The target was a transcriptional regulator of the XRE family from Cupriavidus necator, a family known for binding DNA through a helix-turn-helix fold; the sequence used may be only one domain of it.

Target sequence: MFCFEYGTSNVYAQLGFADAEEIPLKANIVKDITHRIQVSGLRLSEAATLLETSQSDLLLALCGKFQSFRAAELHNWLDRLSIFLR

The starting design was a 94-residue minibinder.

Starting binder sequence: SINFPKVQKQLIKELINVDKELKKFAKEALKLLKKKDEKELEKYRDEIADLAGSLYIYGLNIKDKKKNGEDYDEDEEELIEKFEEFEELIKKIN

The predicted pose of the binder on its target:
Amino acid sequence: MFCFEYGTSNVYAQLGFADAEEIPLKANIVKDITHRIQVSGLRLSEAATLLETSQSDLLLALCGKFQSFRAAELHNWLDRLSIFLR
Amino acid sequence: SINFPKVQKQLIKELINVDKELKKFAKEALKLLKKKDEKELEKYRDEIADLAGSLYIYGLNIKDKKKNGEDYDEDEEELIEKFEEFEELIKKIN
Repeated sequence: MFCFEYGTSNVYAQLGFADAEEIPLKANIVKDITHRIQVSGLRLSEAATLLETSQSDLLLALCGKFQSFRAAELHNWLDRLSIFLR
Repeated sequence: SINFPKVQKQLIKELINVDKELKKFAKEALKLLKKKDEKELEKYRDEIADLAGSLYIYGLNIKDKKKNGEDYDEDEEELIEKFEEFEELIKKIN
């Protein structure tokens, strides 16, 4: 089942591009990553260090520019934040 | 404040119901993109994906902020910027 109609629209999916269902998946992971960074009190640079990524790449992903990231990578970020927060 | 056309002003007023307005915005974007040559669309695949990802994130953020009674004025401004980015994207594609 396509997730196109979940509360938001996915123009990319409606144009027939491959990997379209990953946009809602990745967006939900990124939403959780954003929330955990916020509650952690980490600055963006500290979060980037914890996640072993650049600050610029982290910022791009948090703003919705995450197509180049695999869902597994984003899940790993979420896991690292969860371990940090305990 | 920016002097927007009447259509953009009405869209801003309608963003209070974010889920409905994002679906409407996405439908209009889809109509315009489907008029373009498919080979040219492929050249802009990453830009279209970035737009879709940003629209999805802003929609989720506004829904959460409305649920929590938080201020979402910045998210609404980002949606206006995404509309402008959409117009620019359409002009780039042959």

Everything said here about structure and binding is a computer model's prediction; none of it was measured in an experiment.

The starting binder was modelled lying across the target's helices with its own second and third helices. Near one end, binder Ile48 and Ala49 sat against target Tyr12, with Ile48 also reaching Leu15 and Phe17, while binder Arg45 hydrogen-bonded to Tyr12 and lay against Phe17. Binder Leu30 and Leu33, on helix 2, covered Leu15. Further along helix 3, Tyr56, Ile57 and Leu60 gathered around target Ala27, and Asp64 formed a salt bridge with Lys31. Asp50 lay beside Lys65, and the Ser54 side chain hydrogen-bonded to the backbone of Cys63. Each candidate below was compared with the best design up to that point, called the baseline.

The first candidate carried A49L, on helix 3, where the small Ala49 had touched only target Tyr12. The model suggests that A49L left affinity for the target higher than before, so it was carried forward. Leu49 reached Phe17, Ala20 and Gln67, and nearby Ala52 and Phe86 now met Tyr12, though Ile48 lost Leu15. The likely reason is size: a larger nonpolar side chain covered more of this largely nonpolar patch.

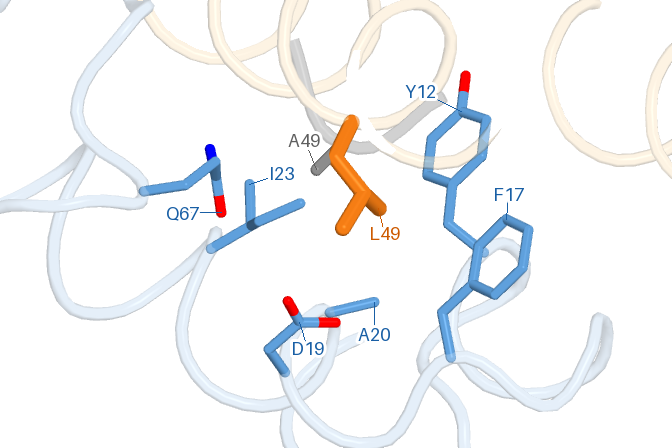
Close-up of A49L, with the old side chain in gray, the new one in orange and target residues including Tyr12, Phe17, Ala20 and Gln67 in blue. Each close-up shows one of several predicted models, with close polar atoms joined by dashes; the text goes by what most predictions agree on, which may be fewer bonds.

The next candidate combined K27A and D50S. Lys27, on binder helix 2, had made only slight contact with target Val11, whereas Asp50, on helix 3, had rested against Lys65. Predicted binding by the K27A/D50S variant trailed that of the running best by a wide margin, and the baseline stood. The model could not place this variant reliably, so there are no new contacts to interpret. Losing the negative charge beside Lys65 may have contributed, but the pair cannot be separated.

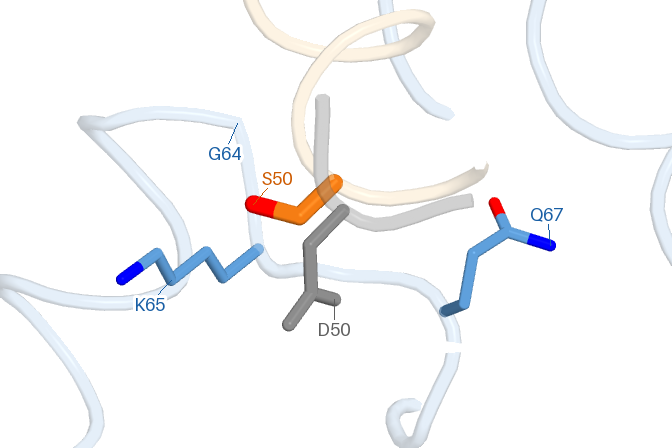
Close-up of D50S, with target residues Gly64, Lys65 and Gln67.

D64W was tried alone, toward the far end of helix 3, where Asp64 had paired its negative charge with target Lys31. When D64W was introduced into the running best, predicted binding to the target was left essentially unchanged, and the substitution was not kept. Trp64 gave up the salt bridge and lay against His35 instead. Perhaps the new aromatic contact made up for the lost charge pairing.

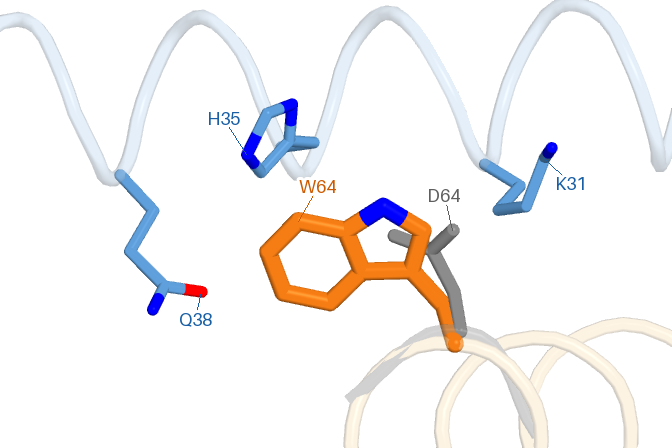
Close-up of D64W, with target residues Lys31, His35 and Gln38.

E42M came next, near the start of helix 3, where Glu42 had only brushed target Phe17. By the model's estimate, E42M likely made the binder, relative to the running best, a looser binder, and it was dropped. Met42 found no steady contact, and the whole binder shifted. Leu30 lost Val11, Leu33 lost Leu15, and the salt bridge between binder Arg45 and target Asp19 disappeared. Exchanging charge for a nonpolar side chain brought no compensating contact here, though why the pose moved is unclear.

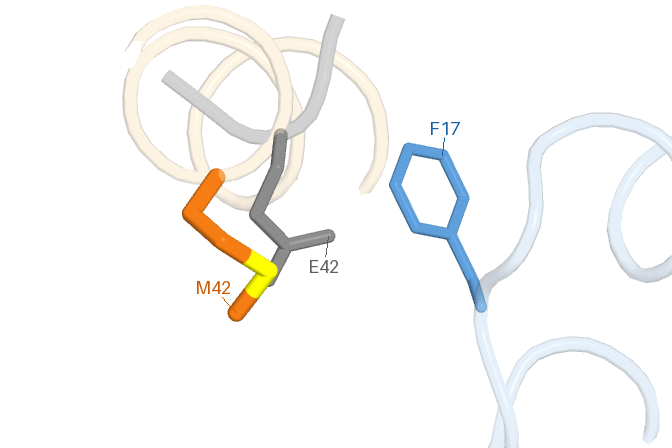
Close-up of E42M, with target residue Phe17.

Another candidate paired L41V with I48S, both on helix 3. Leu41 had made light contact with target Leu15 and Phe17, and Ile48 had sat firmly against Phe17. With L41V and I48S engineered into this binder, the target was predicted to find it a looser partner, so the baseline was unchanged. Neither new residue held a steady contact, and Leu30, Ile57 and Phe86 each lost one as well. A small polar serine is probably a poor match for Phe17, but the trial does not show how much of the loss belonged to either substitution.

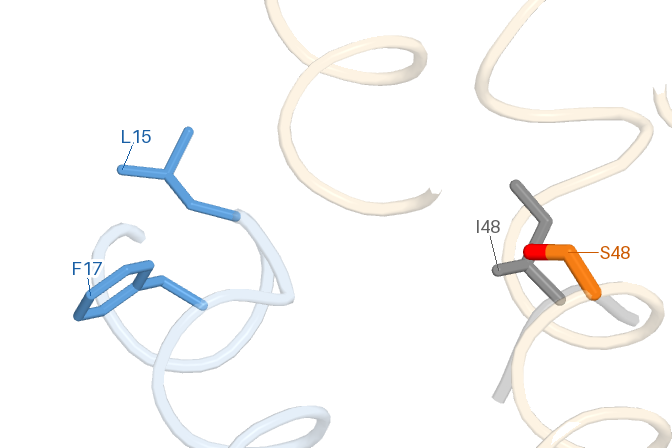
Close-up of I48S, with target residues Leu15 and Phe17.

F25W and D64Q were then tested together. Phe25, on helix 2, had lightly touched target Tyr12; Asp64 had held its salt bridge with Lys31. The model suggests that F25W with D64Q left affinity for the target lower than before, and neither was kept. Gln64 still hydrogen-bonded to Lys31 and also reached His35, but Trp25 had no steady contact, and Ala26 lost Tyr12. Gln64 is uncharged and could not replace the salt bridge, yet D64W had also lost it at little predicted cost, so the cause remains open.

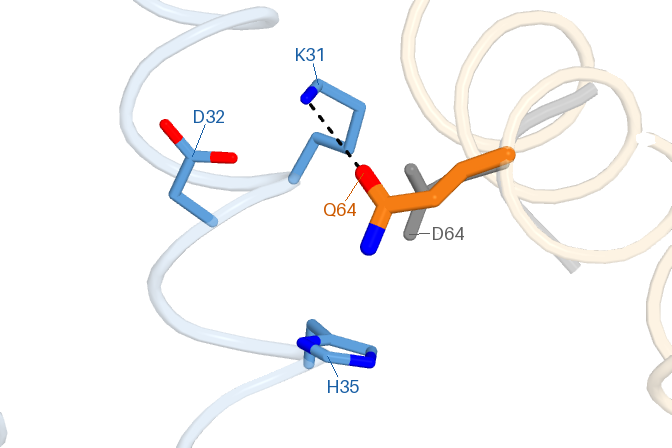
Close-up of D64Q, with target residues Lys31, Asp32 and His35.

K27E reversed the charge at helix 2 position 27, where Lys27 had made slight contact with target Val11. Predicted binding by the K27E variant trailed that of the running best, and Lys27 was retained. Glu27 made the same slight contact with Val11, so the contacts do not explain the drop. The change of charge is the obvious suspect, but only a suspect.

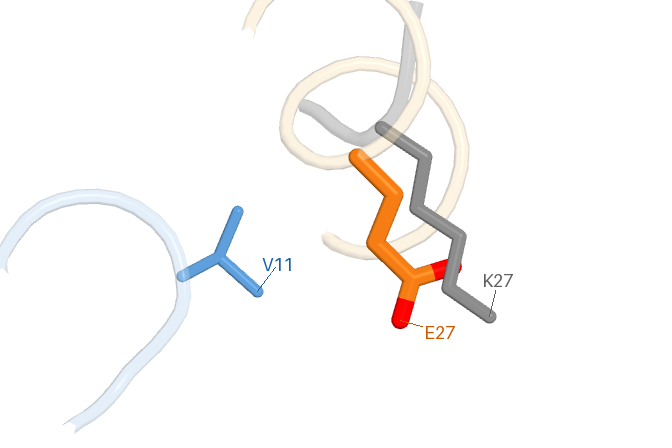
Close-up of K27E, with target residue Val11.

L49Q returned to helix 3 position 49, where Leu49 was covering target Phe17, Ala20 and Gln67. When L49Q was introduced into the running best, predicted binding to the target was greatly weakened, and Leu49 stayed. The model no longer settled on a dependable arrangement, so no contacts can be read. Glutamine is fairly long but polar, which probably suits the nonpolar surfaces of Phe17 and Ala20 poorly.

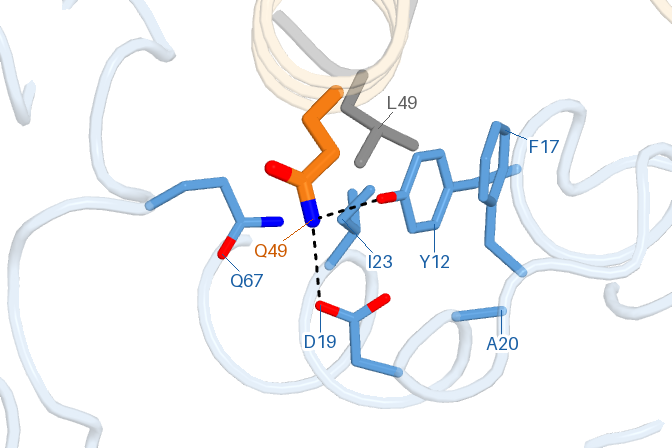
Close-up of L49Q, with target residues including Tyr12, Phe17, Ala20 and Gln67.

L60F altered a helix 3 residue that lay against target Ala27, Asn28 and Lys31. By the model's estimate, L60F likely made the binder, relative to the running best, neither tighter nor looser, and it was not adopted. Phe60 kept all three contacts. The Leu49 backbone gained a hydrogen bond to Gln67, while Ile57 lost Gly64. Both side chains are large and nonpolar, which may be why the exchange mattered so little.

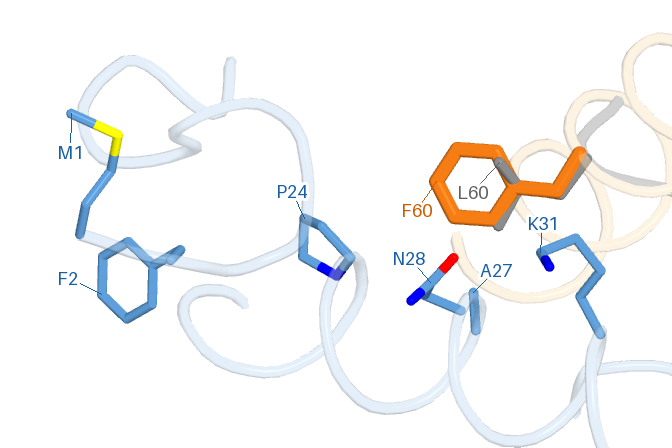
Close-up of L60F, with target residues including Ala27, Asn28 and Lys31.

N61F changed the neighboring position, where polar Asn61 had only grazed target Lys31 and Thr34. With N61F engineered into this binder, the target was predicted to find it a tighter partner, and Phe61 joined the baseline. It lay firmly against both residues, even though Ile57 lost Phe66 and binder Lys82 came near the like-charged Lys65. The bulkier aromatic ring probably covered more surface than asparagine had.

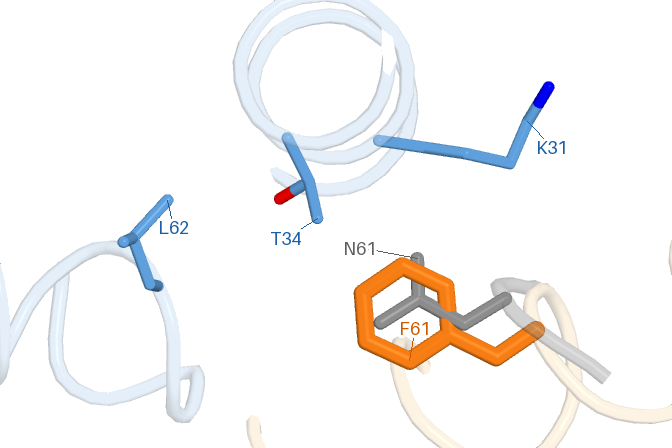
Close-up of N61F, with target residues Lys31, Thr34 and Leu62.

I48D placed a negative charge at helix 3 position 48, where Ile48 had sat against target Phe17. The model suggests that I48D left affinity for the target far lower than before, and Ile48 was kept. Asp48 had no steady contact, and the pose shifted: Leu49 and Phe86 gained contacts with Asp19 and Val11, while Leu30 lost Val11 and Gln14, and Ala26 lost Tyr12. A charged side chain is likely a poor partner for the aromatic Phe17.

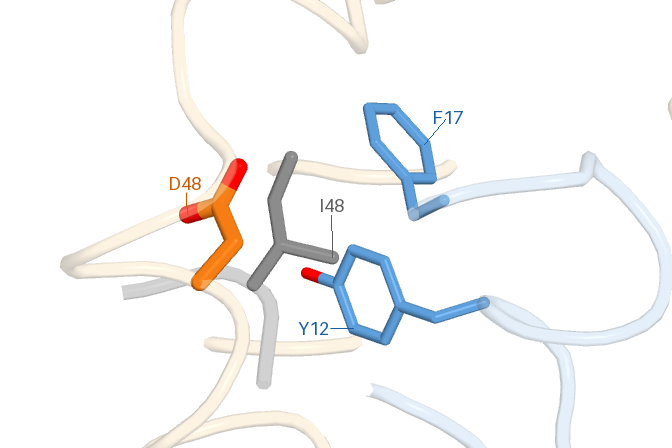
Close-up of I48D, with target residues Tyr12 and Phe17.

D46S and I57L were made together on helix 3. Asp46 had no steady contact with the target, whereas Ile57 had covered Ala27 and Val30. Predicted binding by the D46S/I57L variant surpassed that of the running best, and both substitutions were carried forward. Ser46 still touched nothing steadily, but Leu57 held Ala27 and Val30 and added Lys31, Cys63 and Gly64. That broader contact may account for the gain, although D46S was never tested apart from it.

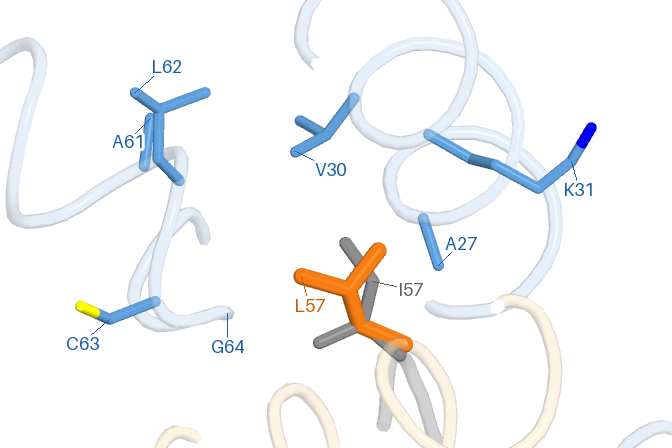
Close-up of I57L, with target residues including Ala27, Val30, Lys31, Cys63 and Gly64.

R45Y and G53M were also combined on helix 3. Arg45 had lain against target Phe17 and formed a salt bridge with Asp19; Gly53 had lightly touched Ile23, Gly64, Phe66 and Gln67. When R45Y and G53M were introduced into the running best, predicted binding to the target was severely weakened, and neither was kept. Met53 made firmer contact with Ile23, Phe66 and Gln67, but Tyr45 had no steady contact and Leu49 lost Phe17 and Ala20. Tyrosine cannot replace arginine's positive charge opposite Asp19, though G53M may share the blame.

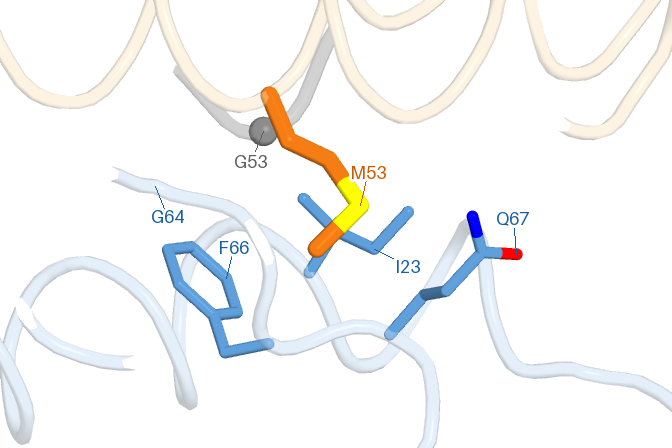
Close-up of G53M, with target residues Ile23, Gly64, Phe66 and Gln67.

K23W changed a helix 2 residue, Lys23, that had no steady contact with the target. By the model's estimate, K23W likely made the binder, relative to the running best, a looser binder, and it was set aside. Trp23 lay against Tyr12, and Ser46 gained a hydrogen bond to Gln67. However, Ala26 lost Val11, Leu30 lost Gln14 and Ala52 lost Tyr12. The bulky new side chain may have gained its contact at its neighbors' expense.

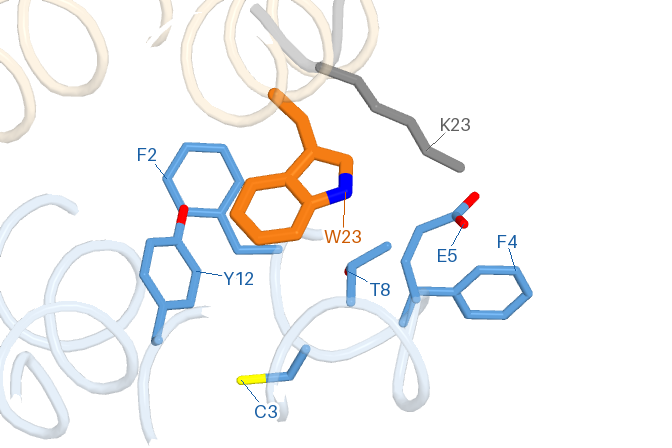
Close-up of K23W, with target residues including Phe2, Phe4, Thr8 and Tyr12.

K63F replaced a helix 3 lysine that had rested against target Phe2. With K63F engineered into this binder, the target was predicted to find it an unchanged partner, and Lys63 remained. Phe63 touched Phe2 only lightly, while binder Asp19 gained contact with Phe4. The contacts offer no clear reason for the balance.

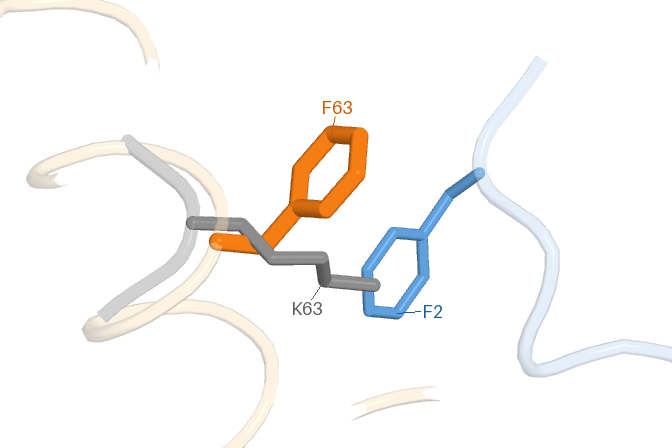
Close-up of K63F, with target residue Phe2.

Another candidate joined K23W with E38P. Lys23 again had no steady contact, and Glu38, assigned to helix 3, had only brushed target Leu15. The model suggests that K23W with E38P left affinity for the target higher than before, and both entered the baseline. Trp23 now lay against Tyr6 rather than Tyr12, and Lys27 rested on Val11, while Pro38 touched nothing steadily. Since K23W alone had fared worse, its value appears to depend on context; E38P alone was not tried.

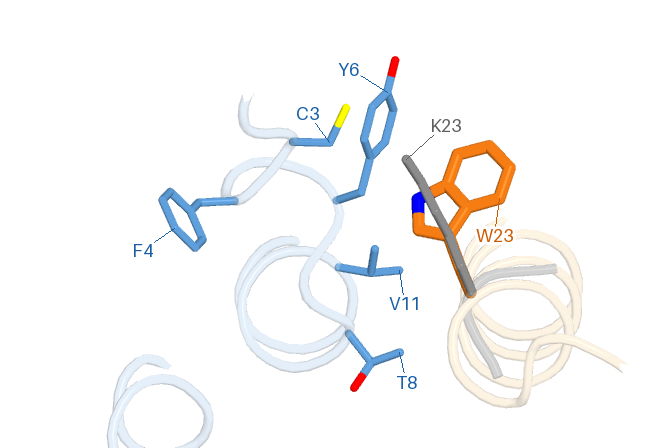
Close-up of K23W, made alongside E38P, with target residues including Phe4, Tyr6, Thr8 and Val11.

That candidate was the overall best, predicted to bind far better than the starting design. It carried K23W, E38P, D46S, A49L, I57L and N61F.

Final binder sequence: SINFPKVQKQLIKELINVDKELWKFAKEALKLLKKKDPKELEKYRSEILDLAGSLYLYGLFIKDKKKNGEDYDEDEEELIEKFEEFEELIKKIN

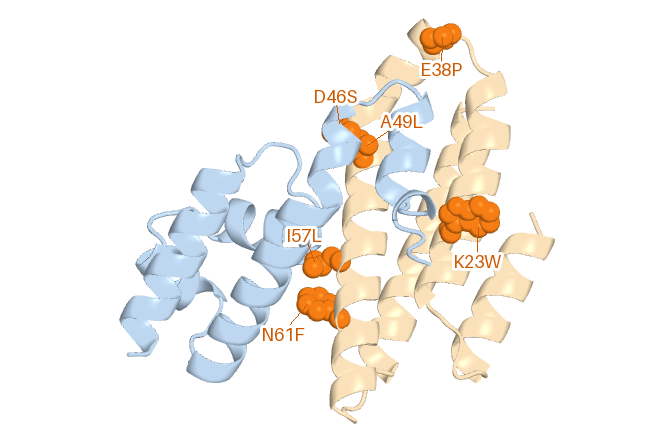
The whole final complex, with the target in pale blue, the binder in pale orange and the side chains that differ from the start shown as orange spheres.

The predictions favor a binder that keeps helix 3 nonpolar where it meets the target's helices. Position 49 wants a nonpolar side chain, with leucine ahead of alanine and glutamine strongly disfavored. Position 48 wants isoleucine against Phe17; aspartate was very costly there, and serine did poorly alongside L41V. Around Ala27 and Lys31, position 60 accepts leucine or phenylalanine, position 61 favors phenylalanine over asparagine, and leucine at 57 looks promising, though it arrived with D46S.

Charge deserves more care. Keeping Arg45 opposite Asp19 and Asp50 beside Lys65 seems prudent, but both were changed only in combinations. Lys27 is preferred to glutamate, and Glu42 to methionine. The Asp64 salt bridge with Lys31 looks replaceable, since tryptophan did about as well. Trp23 is worth using with Pro38, not on its own. The broader caution is to avoid polar or charged groups against Phe17, and not to assume that an added contact helps if neighboring residues lose theirs.